Designing an antibody against a bacterial CBS domain-containing protein

Our target was a CBS domain-containing protein from bacteria. The site on it took in a helix bearing charged side chains, the loop that followed, and a second short helical stretch with its neighbours.

The target sequence: MPIGEICNREVVVADTSLSVTEAAGLMRTHHVGDLVIVEDRGGRRHPVGILTDRDIAVEVVAAGVNPEALTAGDIMAAELATLGESEGLYEALRYMRDKGVRRMPVVDGDGALVGILTLDDLLTLFAEELTNVAKLLSRERQHETDVRR

The binder was an antibody Fv, starting from these heavy and light variable domains: VH: EVQLQESGPSLVKPSQTLSLTCSVTGDSITSDSWSWIRKFPGNKLEYMGYISYSGRTRYHPSLKSRISITRDTSKNQHYLQLSSVTTEDTATYYCANLGYDYWGEGTLVTVSA VL: DIVLTQSPATLSVTPGDSVSLSCRASQSISNYLHWYQQKSHESPRLLIKYASTLLSGIPSRFSGSGSGTDFTLSINSVETEDFGMYFCQQGNTLNLTFGGGTKLEIK

Here is the predicted structure of the unmutated complex.
Amino acid sequence: MPIGEICNREVVVADTSLSVTEAAGLMRTHHVGDLVIVEDRGGRRHPVGILTDRDIAVEVVAAGVNPEALTAGDIMAAELATLGESEGLYEALRYMRDKGVRRMPVVDGDGALVGILTLDDLLTLFAEELTNVAKLLSRERQHETDVRR
Amino acid sequence: EVQLQESGPSLVKPSQTLSLTCSVTGDSITSDSWSWIRKFPGNKLEYMGYISYSGRTRYHPSLKSRISITRDTSKNQHYLQLSSVTTEDTATYYCANLGYDYWGEGTLVTVSA
Amino acid sequence: DIVLTQSPATLSVTPGDSVSLSCRASQSISNYLHWYQQKSHESPRLLIKYASTLLSGIPSRFSGSGSGTDFTLSINSVETEDFGMYFCQQGNTLNLTFGGGTKLEIK
């Protein structure tokens, strides 16, 4: 199953030039703990980093550094791992495990942002599939009971 | 209580790599960011860089080609390496957490032939 | 890099005198200026953060003022335990810098 079909396409994004203060405001407004940081390349948004509320709390606020003078680009992680939208779920999960991350941006063939794949979304998907299997087993038992009557 | 202690050789020859260890007790190094600062003989302080709770490093631009800060989370230690040292790198080296104002005792490293 | 210029380099006083130490930044740092004390053979100690906020346990004879580029640390009635080095440090950028220091010494 291509992960582009199952990823969450509602991604809260920010440009690298957004101030850290404004980034915290976006996190509050959208009730998220992280932002995908993007750059515009040819009219398309390309992910270049992730900024988290813990990054702001630990590396800026607790350190006595001015959040209004810093941008998302200044404090975001320098390396960003991404998944291709055509990659299979199995390979994607292995890659996320190998990178030790609970979420990863999903990109198209040009590197432009398509969505985000999160462990929480995957657990929800797996729970739904397990429910469907249970319903299949229940329907099979009902069919068998009906035939004997 | 959090305590920091620097350790390593007190004498390093020019062109070699200076290597120091900061041992942290009382807290996990993965819960905060940890910095290296040095004080030169003229009482000038220089912020060298840090390693974040996530393992991300940031270095002062003047040192970027020579400095490396790493960690071993199983030993609760972080490390400073400064390559290609000269006599101008003679200083007292501190590891610190600036947010909580935690400082090690400092260790004097002399670079001389 | 943001340069912090401290003056005077040395200040010789008698216990009981009141003094002011200056820190000037090469560009605006808002109130992201912190003051440290370092006595002989000791590690630095934070006295004041954000230009004027005195840390718990620091004597009230210490105070700070200023914003933007000009900052002052004041000590009202210097005590013998106050002699040592004083450094300002800016947190306006992640490339933290310290001032050159002011030595407070007994006359």

Every structure and every effect on binding here came from computation, with nothing measured at the bench. Antibody residues carry H: or L: for the heavy or light chain and are numbered sequentially along each, while residues without a prefix belong to the target. Each mutant was made from the best design so far, the template, and compared with it.

1. We began in CDR-L3, with tryptophan in place of L:Asn92, which had hydrogen-bonded to the target's Asn66. On this prediction, the substitution would make binding far weaker, and it was dropped. The mutant could not be placed reliably on the target, so we could only suspect that the indole was too bulky for this spot.

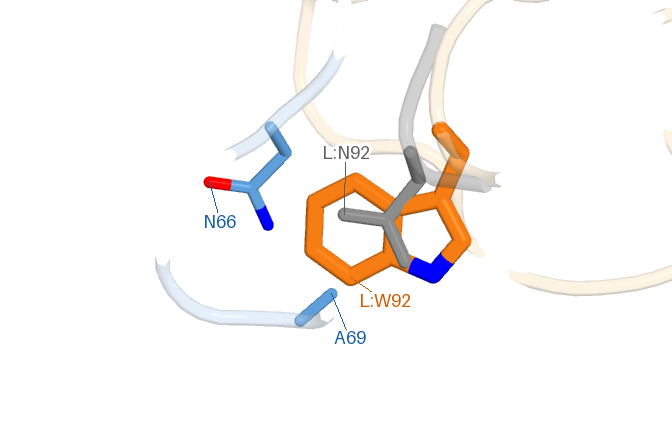
Tryptophan in place of L:Asn92, with the old side chain gray, the new one orange, and the target's Asn66 and Ala69 blue. Dashes in these pictures mark polar contacts in a single prediction; the text follows the consensus of the predictions, so the two can differ.

2. This mutant had lysine in place of H:Ser54, a CDR-H2 residue with no consistent target contact. Set against the template, it was predicted to be about equivalent, and the template stood. The lysine formed a salt bridge with Asp55, but an exposed ion pair may do little more than repay the cost of shedding water.

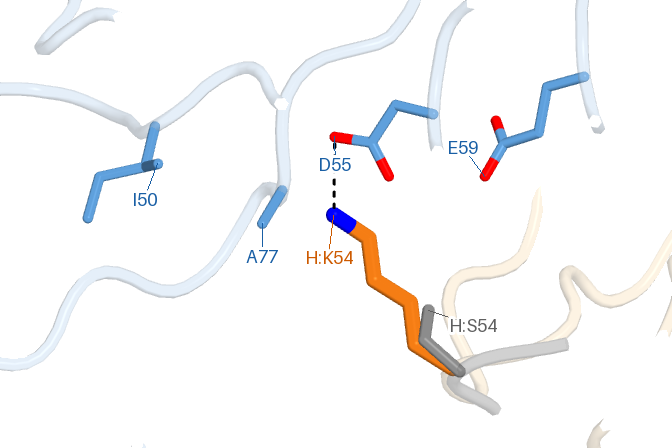
Lysine in place of H:Ser54, with the target's Ile50, Asp55, Glu59 and Ala77.

3. In CDR-H1 came alanine in place of H:Ser31, whose backbone had hydrogen-bonded to Arg54. The substitution was computed to be neutral for binding and was left behind. The bond survived, as one might expect of a contact that never used the side chain.

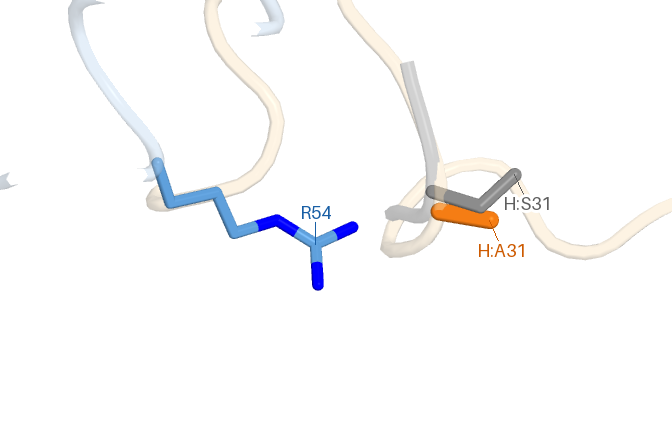
Alanine in place of H:Ser31, with the target's Arg54.

4. Two substitutions came together: lysine in place of H:Arg58 and glutamate in place of L:Asn92. The arginine had hydrogen-bonded to the backbone of Asp74, and the asparagine to Asn66. On this prediction, the pair would leave binding much the same, and neither was kept. The lysine bonded to the backbones of Asp74 and Met76 and lay against Ile75, while the glutamate held the Asn66 bond and touched Ala69. Each seemed to take over its predecessor's job.

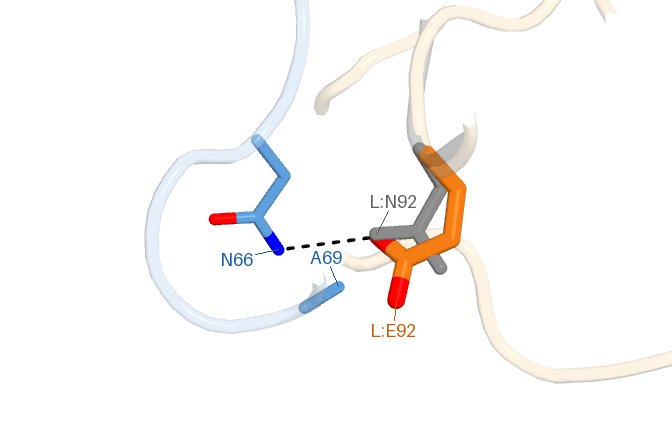
Glutamate in place of L:Asn92, with the target's Asn66 and Ala69.

5. Next was asparagine in place of H:Ser31, the residue with the backbone bond to Arg54. Mutant and template came out about level in the calculation, so serine stayed. The bond was again intact, which suggested that the side chain mattered little here.

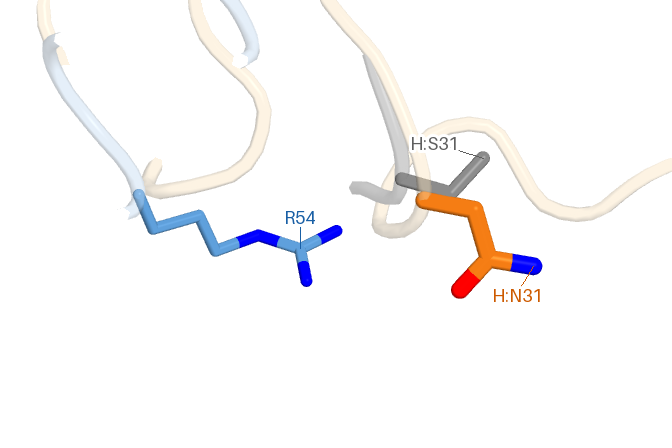
Asparagine in place of H:Ser31, with the target's Arg54.

6. This mutant combined glutamate in place of H:Gly99, in CDR-H3, with leucine in place of L:Thr93, in CDR-L3. The glycine had only grazed Ala62 and Ala63, and the threonine Val65 and Leu70. The pair was predicted to be strongly unfavorable for binding and was discarded. No trustworthy structure of the complex emerged. A charged side chain may have found no room where glycine had been, but the blame could not be pinned on either substitution.

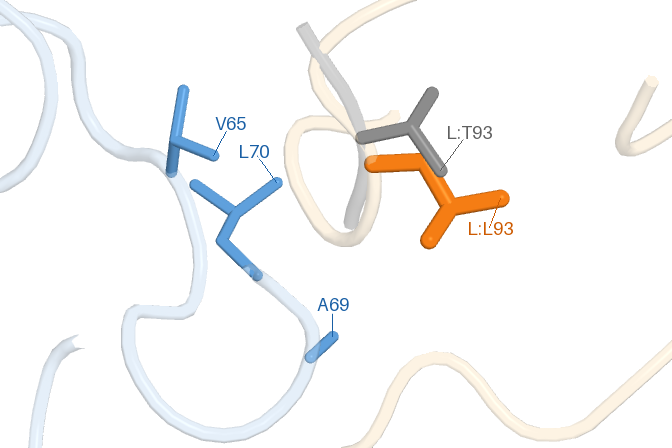
Leucine in place of L:Thr93, with the target's Val65, Ala69 and Leu70.

7. Then came leucine in place of H:Tyr100, a CDR-H3 residue with no lasting contact with the target. On this prediction, leucine would make binding stronger, and the mutant became the template. The leucine made no regular contact either, but nearby H:Leu98 now rested against Glu59 and Ala63, while L:Leu94 let go of Ile75. The benefit was presumably indirect, perhaps a change in how the loop sat.

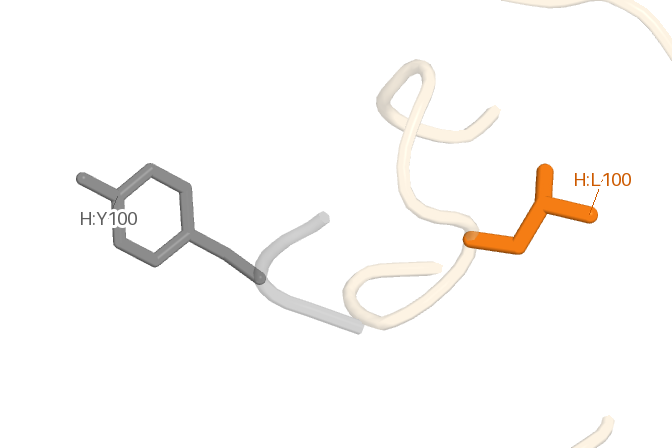
Leucine in place of H:Tyr100, with the old binder laid onto the new pose and no target residue near enough to draw.

8. In CDR-L3 we had methionine in place of L:Gly91, which had shared a backbone-to-backbone hydrogen bond with Asn66. Compared with the template, the mutant was predicted to bind better, and methionine was carried forward. It kept that bond and added packing against Val65. This hydrophobic contact apparently outweighed the losses elsewhere: L:Tyr32 left Pro67, and L:His34 and L:Tyr50 lost their hydrogen bonds to the backbones of Gly64 and Val61, respectively.

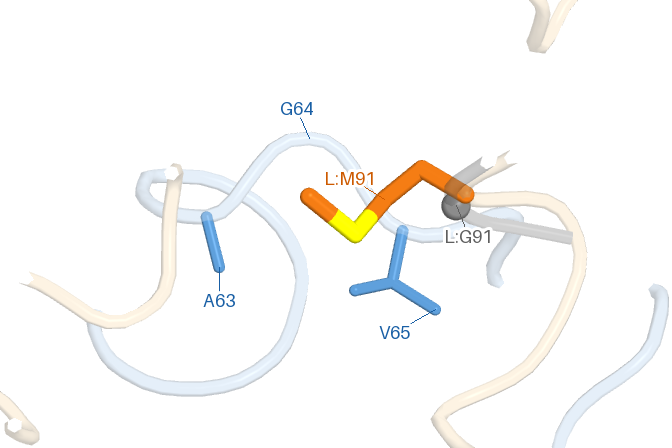
Methionine in place of L:Gly91, with the target's Ala63, Gly64 and Val65.

9. Further along that loop came asparagine in place of L:Thr93, which had brushed Val65, Ala69 and Leu70. The substitution was modelled as neutral for binding and was not adopted. Asparagine just skimmed Val65 and Leu70, so probably neither small polar residue contributed much directly.

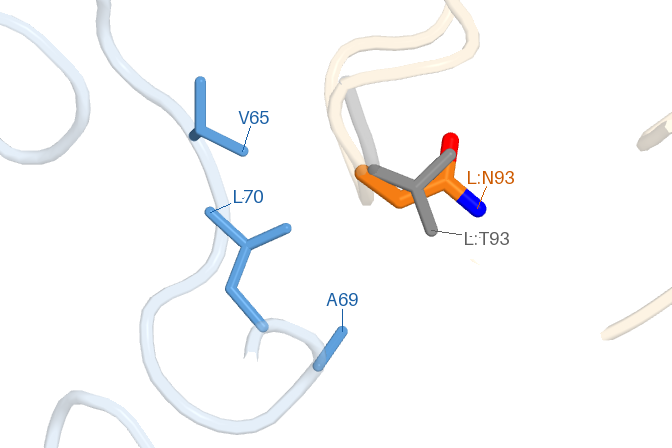
Asparagine in place of L:Thr93, with the target's Val65, Ala69 and Leu70.

10. This mutant had aspartate in place of H:Ser31, by now only in glancing contact with Arg54 and Val58. On this prediction, aspartate would make binding no different, and serine remained. The aspartate hardly reached Arg54 and formed no salt bridge, which may be why the complementary charge earned nothing.

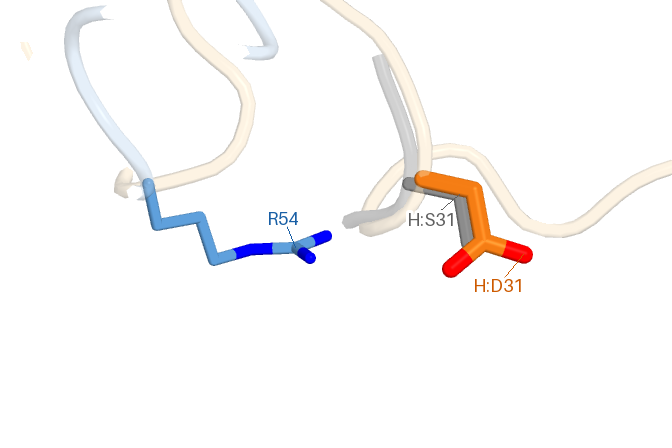
Aspartate in place of H:Ser31, with the target's Arg54.

11. In CDR-H2 came aspartate in place of H:Tyr53. The tyrosine had lain across Arg54, Asp55, Val58 and Glu59, hydrogen-bonding to both the backbone and the side chain of Asp55. Against the template, the mutant was computed to be worse and was set aside. Aspartate made a salt bridge with Arg54 and still touched Val58, and H:Ser52 now met Glu59. But the Asp55 bonds were gone, and the new negative charge sat close to Glu59. That repulsion and the missing ring probably cost more than the salt bridge returned.

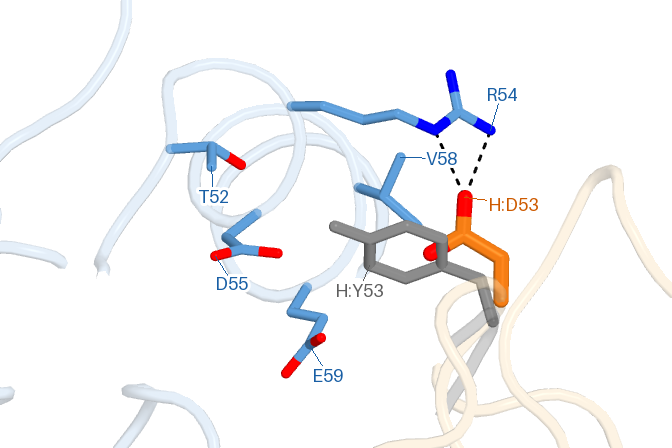
Aspartate in place of H:Tyr53, with the target's Arg54, Asp55, Val58 and Glu59.

12. Next was phenylalanine in place of H:Arg56, which had formed a salt bridge with Glu59, bonded to the backbone of Ile75 and leaned on Ala77. The substitution was predicted to be neutral for binding, so arginine stayed. The ring gave up those contacts and settled against Ala78, while H:Ser33 gained a hydrogen bond to Glu59. The new contacts may have roughly balanced the old.

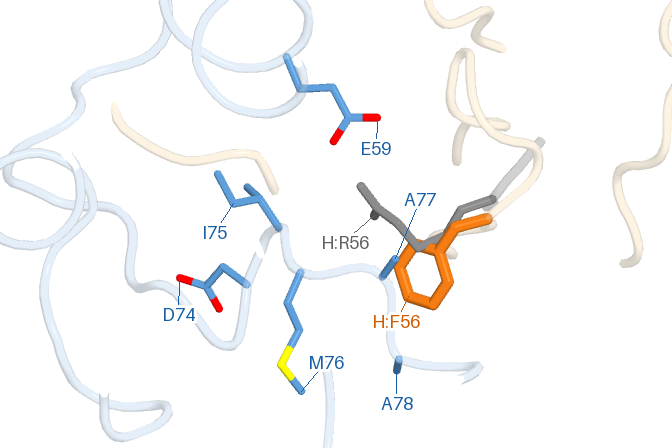
Phenylalanine in place of H:Arg56, with the target's Glu59 and Asp74 through Ala78.

13. In CDR-H1 we had lysine in place of H:Ser33, which had lightly touched Val58 and Glu59. On this prediction, lysine would make binding much weaker, and it was rejected. There was no dependable pose to inspect. Despite the acidic Glu59 nearby, so long a side chain may not have fitted against the helix.

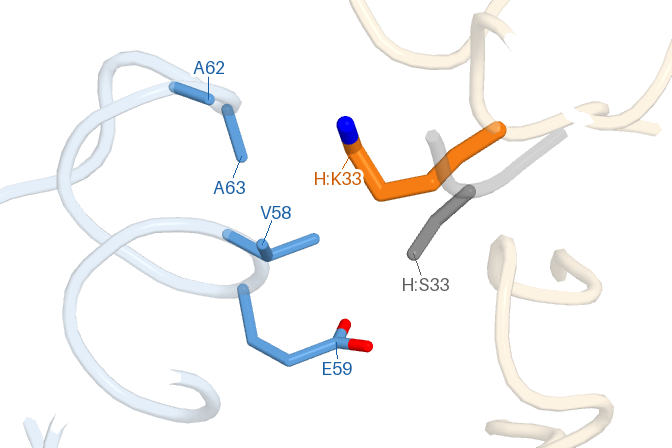
Lysine in place of H:Ser33, with the target's Val58, Glu59, Ala62 and Ala63.

14. In CDR-L1 came asparagine in place of L:Tyr32, which had covered Gly64, Val65 and Asn66. The mutant fell far below the template in predicted binding, and tyrosine was retained. Asparagine reached only Asn66, suggesting that this target loop needed the broad face of the ring.

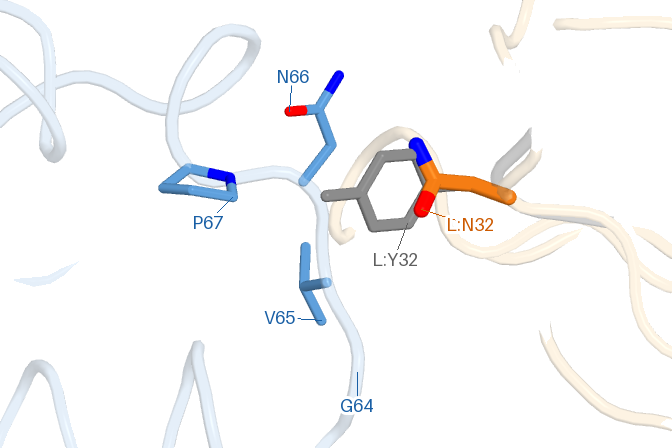
Asparagine in place of L:Tyr32, with the target's Gly64, Val65, Asn66 and Pro67.

15. Then came histidine in place of L:Asn92, the hydrogen-bond partner of Asn66. The substitution was computed to be neutral for binding, and the template was unchanged. Like glutamate earlier, histidine preserved the bond and touched Ala69. The position seemed to accept medium-sized polar residues, though not the bulk of tryptophan.

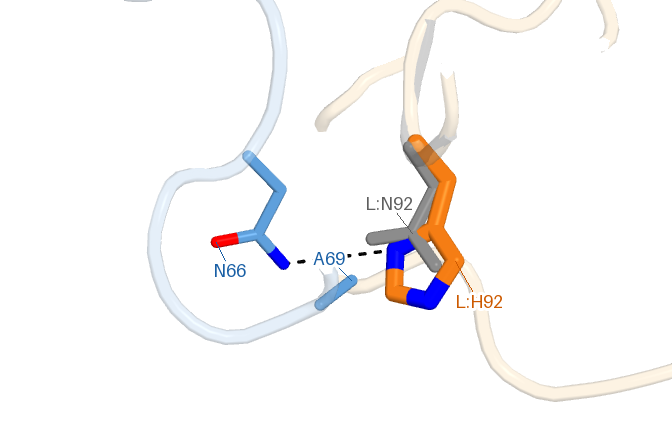
Histidine in place of L:Asn92, with the target's Asn66 and Ala69.

16. This mutant paired asparagine in place of H:Ser33 with lysine in place of H:Ser54. The first serine had just reached Val58 and Glu59, and the second had no stable contact. Relative to the template, predicted binding was better, and both substitutions were kept. The asparagine hydrogen-bonded to the backbone of Val58 and pressed against Glu59, while the lysine formed a salt bridge with Asp55. Elsewhere, H:Arg58 gained a salt bridge with Asp74, H:Thr30 lost its backbone bond to Arg54, and H:Tyr53 and H:Leu98 came away from Glu59. Lysine alone had been neutral, which hinted at a role for asparagine, but that was on an earlier template, so the credit stayed with the pair.

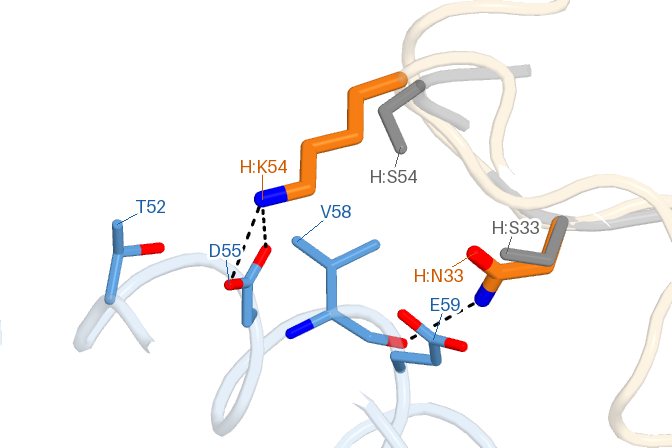
Asparagine in place of H:Ser33 and lysine in place of H:Ser54, with the target's Thr52, Asp55, Val58 and Glu59.

That mutant was the best design overall, differing from the start by H:Asn33, H:Lys54, H:Leu100 and L:Met91. It was predicted to bind far better than the starting antibody, though confidence in its modelled interface was only moderate.

Its sequences: VH: EVQLQESGPSLVKPSQTLSLTCSVTGDSITSDNWSWIRKFPGNKLEYMGYISYKGRTRYHPSLKSRISITRDTSKNQHYLQLSSVTTEDTATYYCANLGLDYWGEGTLVTVSA VL: DIVLTQSPATLSVTPGDSVSLSCRASQSISNYLHWYQQKSHESPRLLIKYASTLLSGIPSRFSGSGSGTDFTLSINSVETEDFGMYFCQQMNTLNLTFGGGTKLEIK

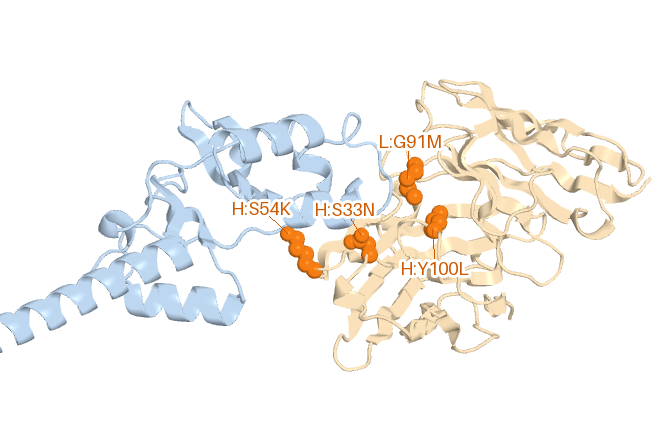
The whole final complex, with the target pale blue, the binder pale orange and the side chains that differ from the start as orange spheres.

So what did this target want from a binder? Along the helix from Arg54 to Glu59, the predictions favored tyrosine at H:53, with H:Tyr50 hydrogen-bonding to Glu59, and a compact polar residue at H:33 together with lysine at H:54. Positive side chains at H:54, H:56 and H:58 met Asp55, Glu59 and Asp74, although phenylalanine served about as well at H:56.

On the loop from Gly64 to Asn66, they favored an aromatic ring at L:32, a flexible hydrophobic side chain at L:91 and a medium-sized hydrogen-bonding one at L:92, with L:Leu94 lying against Val65 and Leu70. Just behind the interface, leucine was preferred to tyrosine at H:100, while H:31 was indifferent to everything tried.

The predictions argued against trading the rings at H:53 or L:32 for short acidic or polar side chains, against lysine at H:33 or tryptophan at L:92, and against combining glutamate at H:99 with leucine at L:93.